# Fitting a nanobody to the acidic surface of IscX

How do you grip a surface crowded with glutamates? Their carboxylates are comfortable in water, so a binder that covers them must make up for the water it displaces. That is the problem posed by this largely helical site on our target, the bacterial FeS assembly protein IscX.

Target sequence: MELKWDQAEEIAEVLAENHPGLNPLQARFTDLRQWVIDLDEFGDEPSAASEGKLEAIQMAWHELYKENGGE

Starting nanobody: QVQLVETGGGLVQPGGSLRLSCAASGFTVSSYSMGWARQVPGKGLEWVSRILRTGYKLYQDSVKGRFTISRDNAKSTVYLQMNSLKPEDTAVYYCAKFNMKPNQDNILWGQGTQVTVSS

Backbone model:
């Protein structure tokens, strides 16, 4: 299964499933990057991460966090 | 109460087709990622396919081009169309619902349906 770095909404969905209740705004980008790389659904080059792509993932994940009982 | 019930399994010859159905109750199917996994005899559980909330579909490499996941929100049902079946596809197939809420199991499983591909 192969999600790519530019699929922020799909990546965020899988992160929210794996980390229920975690506020993504409290995550460091180094942790966020590692959590994406560790997803079974992820299949892109680890080195192709960028701050812009990680920010897009964080923002999409935060929207899901709020929809699912977050602050 | 939340429930998943799989149907459509059976015995089929190599090269044949089956369509599995996962009838869902107690939640809105389109609000959650849904998927199919299979338990191959003597092996572990493996993911086969997912359909994400966005509608994006994921497939294990060994089933790409042969299997198609879909959902019908009006019928609260997720499907797995399995074409060009091979003996290695023999397994118990489970439907899964993925959860994002804290303090709940992150995956709800159905009870499974047997698929046997044999000449």
């Amino acid at each position: 299964m192969e999600l790519k770095w530019d699929q922020a909404e799909e990546i965020a969905e899988v992160l929210a499933e794996n980390h229920p209740g975690l506020n993504p705004l409290q995550a460091r980008f180094t942790d966020l990057r590692q959590w994406v790389i560790d997803l079974d659904e992820f299949g892109d080059e680890p080195s192709a991460a960028s701050e812009g792509k990680l920010e897009a993932i964080q923002m999409a994940w935060h929207e899901l966090y709020k929809e699912n009982g977050g602050e | 109460q939340v429930q998943l019930v799989e149907t459509g399994g059976g015995l089929v010859q190599p090269g044949g087709s089956l369509r599995l159905s996962c009838a869902a109750s107690g939640f809105t199917v389109s609000s959650y990622s849904m998927g199919w996994a299979r338990q191959v005899p003597g092996k572990g559980l493996e993911w086969v396919s997912r359909i994400l909330r966005t509608g994006y579909k994921l497939y294990q490499d060994s089933v790409k081009g042969r299997f198609t996941i879909s959902r019908d929100n009006a019928k609260s049902t997720v499907y797995l169309q399995m074409n060009s079946l091979k003996p290695e596809d023999t397994a118990v197939y489970y439907c899964a619902k993925f959860n994002m809420k804290p303090n709940q199991d992150n995956i709800l499983w159905g009870q499974g349906t047997q698929v046997t591909v044999s000449s």

All structures and outcomes here are computed predictions, not laboratory measurements. Residues are numbered sequentially along each chain, not by an antibody scheme. Each design adds one binder mutation to the running best, initially the starting nanobody.

## 1. Y56→S

Problem: In the binder's CDR2 loop, Y56 rests against target L3, Q7 and E10. Suppose someone swaps in serine. Is that an upgrade for binding?

Solution: No, it is a predicted downgrade, and tyrosine stays. Serine hydrogen-bonds to target E10, but one bond apparently cannot replace the ring's broad packing.

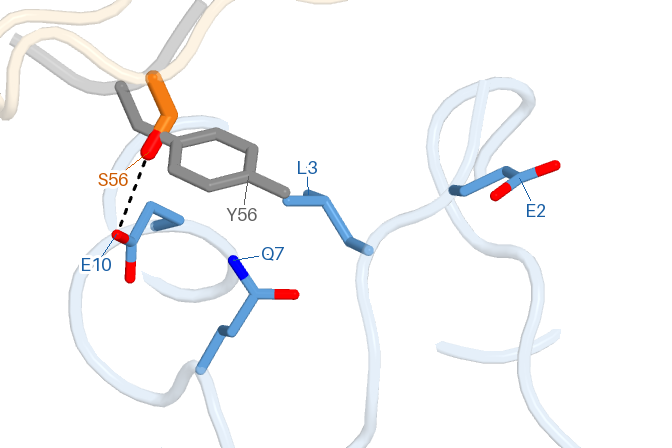
Y56→S near target L3, Q7 and E10, with the old side chain gray, the new one orange and target residues blue. These views use one predicted model apiece and draw its polar contacts as dashes; some don't hold up in repeat predictions, and the text doesn't count them.

## 2. N99→S

Problem: N99, in the binder's CDR3, only grazes target E17. How does N99→S look for binding?

Solution: Unremarkable, with predicted binding about the same, so the running best stands. Serine also grazes E17. Elsewhere, gains and losses may cancel: binder Y56 trades packing for a hydrogen bond with target Q7, binder P102 meets target P20, and binder T54 loses target E10.

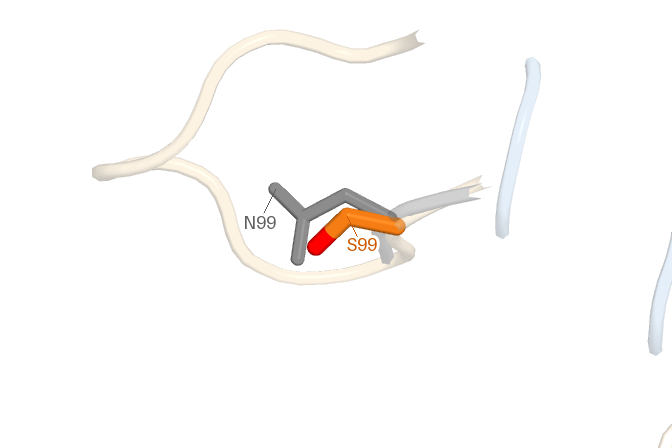
N99→S, with no target residue close enough to draw.

## 3. T54→K

Problem: CDR2 residue T54 touches and hydrogen-bonds to target E10. Does T54→K favour or disfavour binding?

Solution: It favours predicted binding and joins the running best. Lysine gives up E10 for a salt bridge with target E9, probably because it is both long and positive. Binder R53 also gains a salt bridge to target E13, while binder Y56 exchanges packing for a hydrogen bond with target Q7.

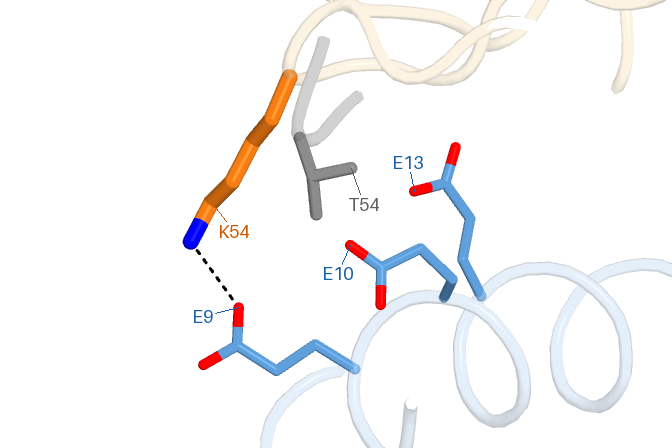
T54→K beside target E9, E10 and E13.

## 4. R50→H

Problem: R50, in CDR2, forms salt bridges with target E17 and E41 and lies against the latter. Does R50→H hurt binding?

Solution: Yes, predicted binding suffers badly, and arginine stays. The variant has no reliable placement on the target. Histidine is shorter and mostly neutral, so it presumably cannot bridge the two carboxylates.

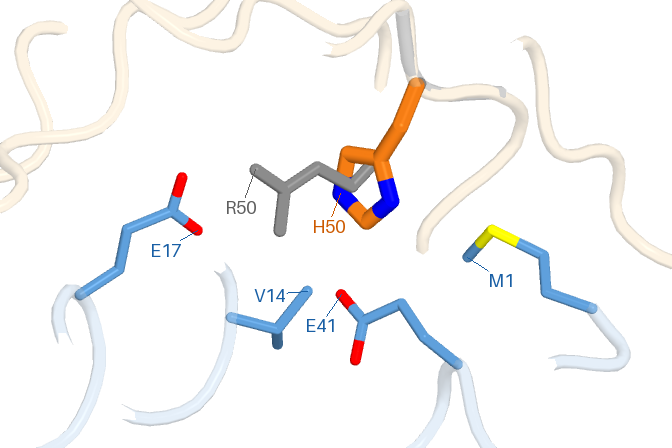
R50→H laid onto the earlier pose, with target M1, V14, E17 and E41.

## 5. R50→L

Problem: Binder R50 still links target E17, on a helix, with E41, on a loop. Does R50→L reduce the binder's hold?

Solution: Yes, the modelled hold is greatly reduced, and the mutation is dropped. Again, no trustworthy pose emerges. With both histidine and hydrophobic leucine faring poorly, this position probably needs arginine's reach and charge.

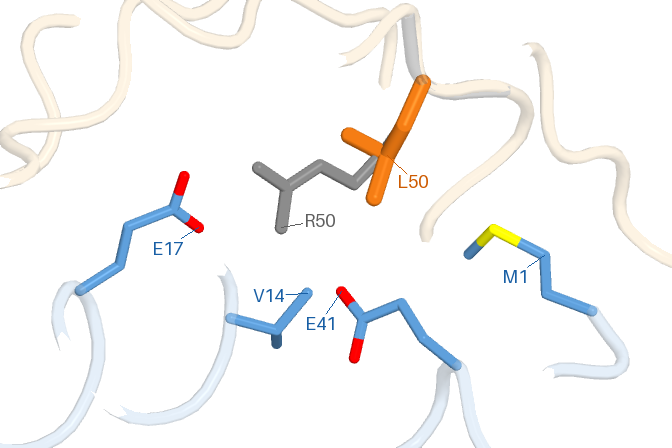
R50→L laid onto the earlier pose, with target M1, V14, E17 and E41.

## 6. L52→R

Problem: CDR2 residue L52 sits against target E10 and E13, a helical turn apart. Would L52→R be an upgrade?

Solution: No, it is a large predicted downgrade, so leucine remains. The pose is too uncertain to read contacts from. Leucine may fit snugly against the glutamates' hydrocarbon stems, where a long, charged side chain is hard to accommodate.

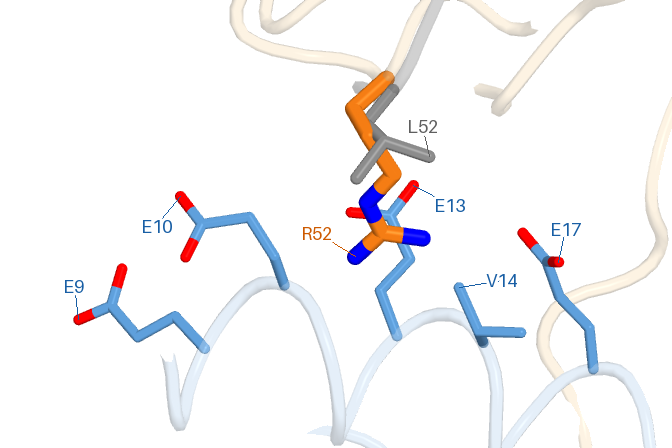
L52→R laid onto the earlier pose, near target E10, E13 and V14.

## 7. Y56→D

Problem: Binder Y56 now leans on target L3 and E10 and hydrogen-bonds to Q7. How does Y56→D look for binding?

Solution: Poor; predicted binding deteriorates sharply, and tyrosine is kept. No dependable pose results. Like serine, aspartate removes the ring, and its negative charge probably adds repulsion from target E10.

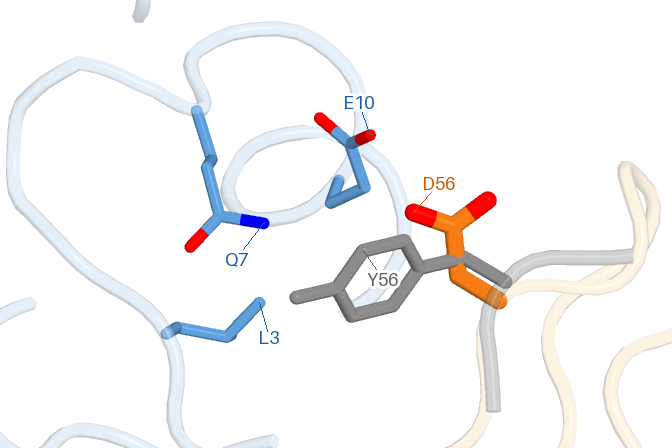
Y56→D with target L3, Q7 and E10.

## 8. Y59→V

Problem: Y59, in CDR2, makes only glancing contact with target M1. Does Y59→V favour or disfavour binding?

Solution: It does neither in the prediction, and the running best stands. Valine brushes M1 just as lightly, suggesting that this tyrosine contributes little to the interface.

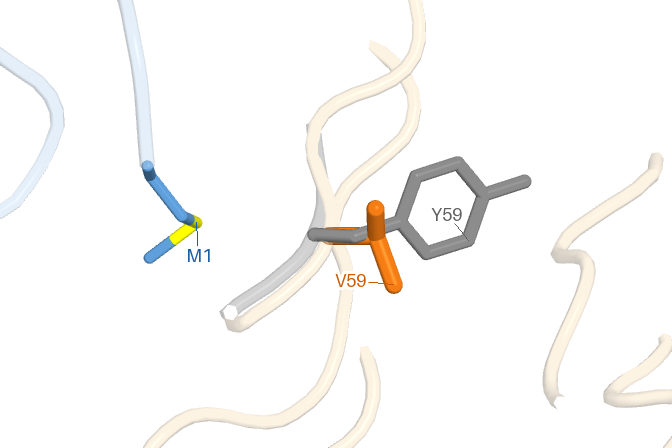
Y59→V near target M1.

## 9. N106→K

Problem: CDR3 residue N106 scarcely reaches target E17. Does N106→K hurt binding?

Solution: No, it helps predicted binding and enters the running best. Lysine hydrogen-bonds to target N18, and its charge may suit the acidic surroundings, although it forms no salt bridge. The gain comes despite two losses: binder R53's salt bridge to target E13 and binder M100's contact with target L64.

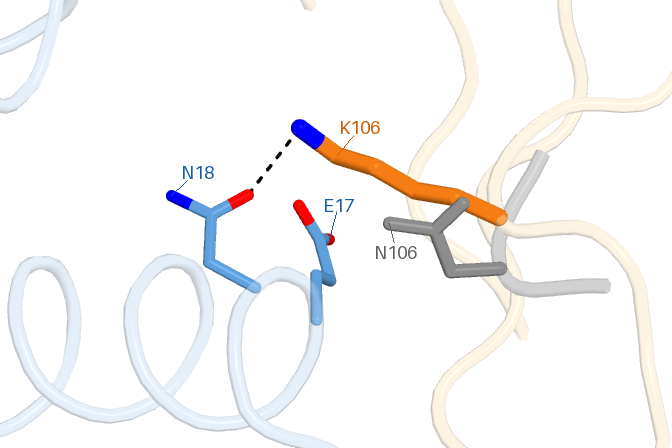
N106→K beside target E17 and N18.

## 10. N99→R

Problem: Binder N99 still only skims target E17. Does N99→R reduce how well the binder holds on?

Solution: Yes, the computed hold is much weaker, and the mutation is discarded. Arginine hydrogen-bonds to the backbone of target E17 and presses against P20, while binder M100 loses target E13. The bulky newcomer may disturb CDR3, but these contacts do not fully explain so large a drop.

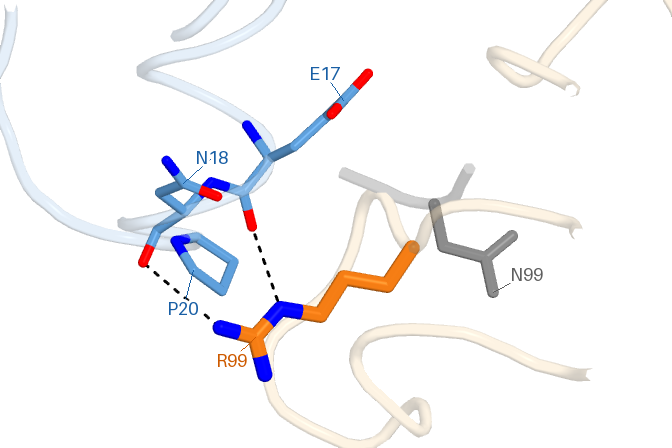
N99→R with target E17, N18 and P20.

## 11. N99→S

Problem: Suppose serine again replaces binder N99, which grazes target E17, now with K54 and K106 in the binder. Is that an upgrade?

Solution: Yes, a predicted upgrade, and this design becomes the running best. Serine itself still hardly touches E17, but binder R53 regains its salt bridge to target E13, and binder M100 returns to target L64. A smaller residue may let the loops settle. Since the same mutation is neutral in design 2, its benefit seems to depend on one or both lysines.

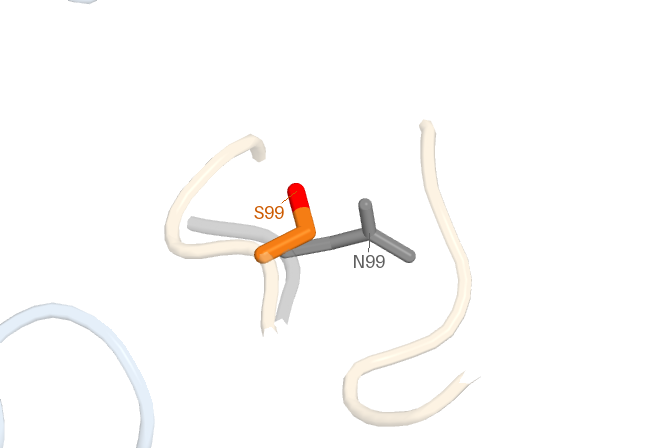
N99→S, with no target residue within drawing range.

## 12. K57→T

Problem: K57 lies in CDR2 but has no consistent contact with the target. How does K57→T look for binding?

Solution: Unremarkable: predicted binding is essentially unchanged, and lysine stays. Threonine finds no partner either. A positive charge apparently matters little at this position, even against an acidic target.

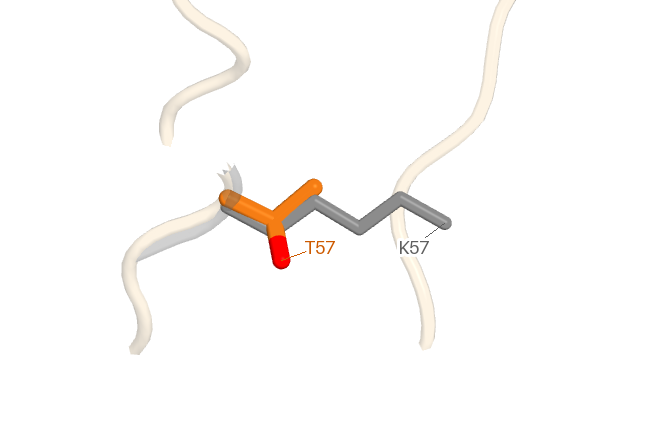
K57→T, with no target residue near enough to show.

## 13. P102→A

Problem: CDR3 residue P102 rests on P20 in a target loop. Does P102→A favour or disfavour binding?

Solution: Neither, as modelled, so proline is retained. Alanine keeps the contact with P20, suggesting that a small nonpolar side chain is enough here.

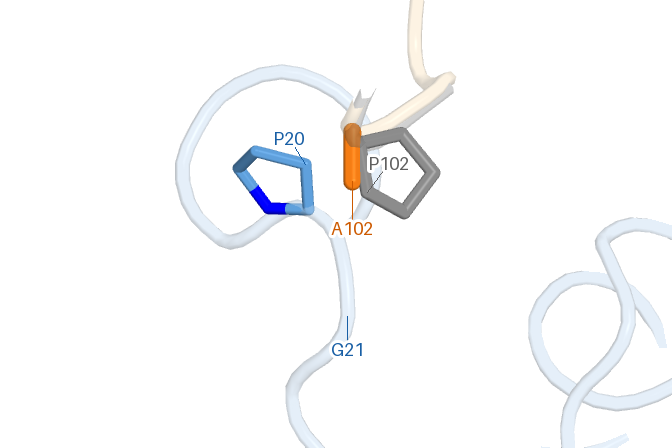
P102→A beside target P20 and G21.

## 14. M100→V

Problem: M100, in CDR3, nestles among target E13, A16, E17, L64 and N68. Does M100→V hurt binding?

Solution: Yes, it severely hurts predicted binding, and methionine stays. Valine touches only target A16 and E17. Short and branched, it probably cannot span these helical residues as flexible methionine does.

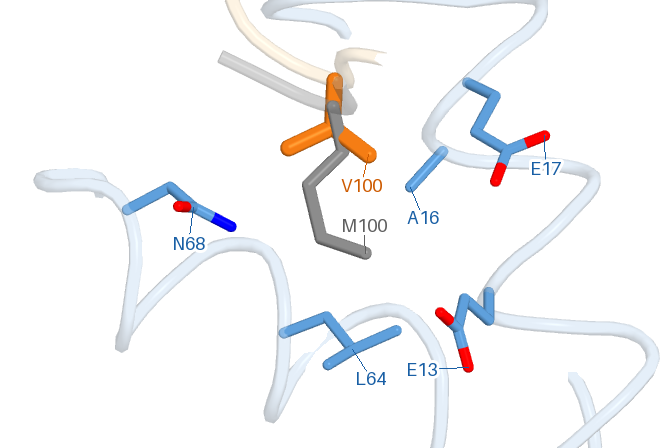
M100→V among target E13, A16, E17, L64 and N68.

## 15. L52→H

Problem: Binder L52 lies across target E10 and E13. Does L52→H loosen the binder's hold?

Solution: Yes, the predicted hold is far weaker, so leucine remains. The variant cannot be placed with confidence. Histidine and arginine both differ from leucine in shape and polarity, which suggests a need for a compact aliphatic side chain.

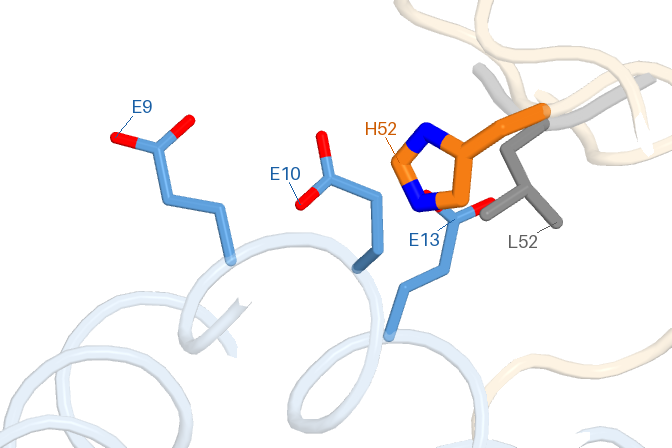
L52→H laid onto the earlier pose, with target E9, E10 and E13.

## 16. I107→L

Problem: CDR3 residue I107 makes no lasting contact with the target. Would I107→L be an upgrade?

Solution: No, the prediction is more of a wash, and the running best stands. Leucine also stays clear of the target. Binder P102 picks up target G21, with no evident benefit.

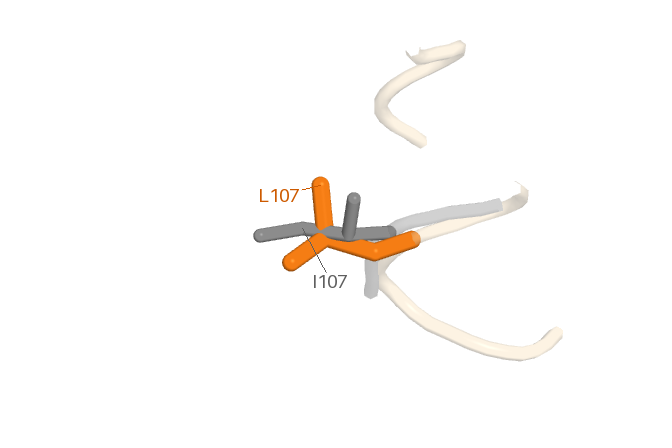
I107→L, with no target residue close enough to appear.

## What IscX wants from a binder

The best design overall carries T54→K, N99→S and N106→K. It is predicted to bind far better than the starting nanobody, through a confidently modelled interface.

Final nanobody: QVQLVETGGGLVQPGGSLRLSCAASGFTVSSYSMGWARQVPGKGLEWVSRILRKGYKLYQDSVKGRFTISRDNAKSTVYLQMNSLKPEDTAVYYCAKFSMKPNQDKILWGQGTQVTVSS

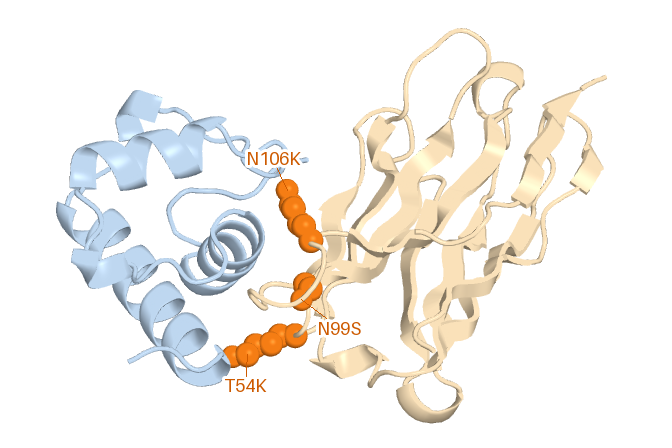
The final complex, with the target pale blue, the binder pale orange and the mutated side chains as orange spheres.

The predictions favour long, positive side chains where they reach a partner. Binder R50 pairs with target E17 and E41, binder K54 with target E9, and binder K106 hydrogen-bonds to target N18. Binder R53 bridges target E13 and E67, though no mutation tests it.

They also favour well-fitted packing from the binder: aliphatic leucine at 52, tyrosine's ring at 56 and long, flexible methionine at 100. Small serine suits position 99 once both new lysines are present. Positions 57, 59, 102 and 107 each tolerate the one substitution tried, without gain.

The predictions argue against removing the arginine at 50, shrinking 56 or 100, putting an acid at 56 or a bulky polar residue at 52, and introducing arginine at 99. Even on this acidic surface, added positive charge is expected to help only where the side chain fits.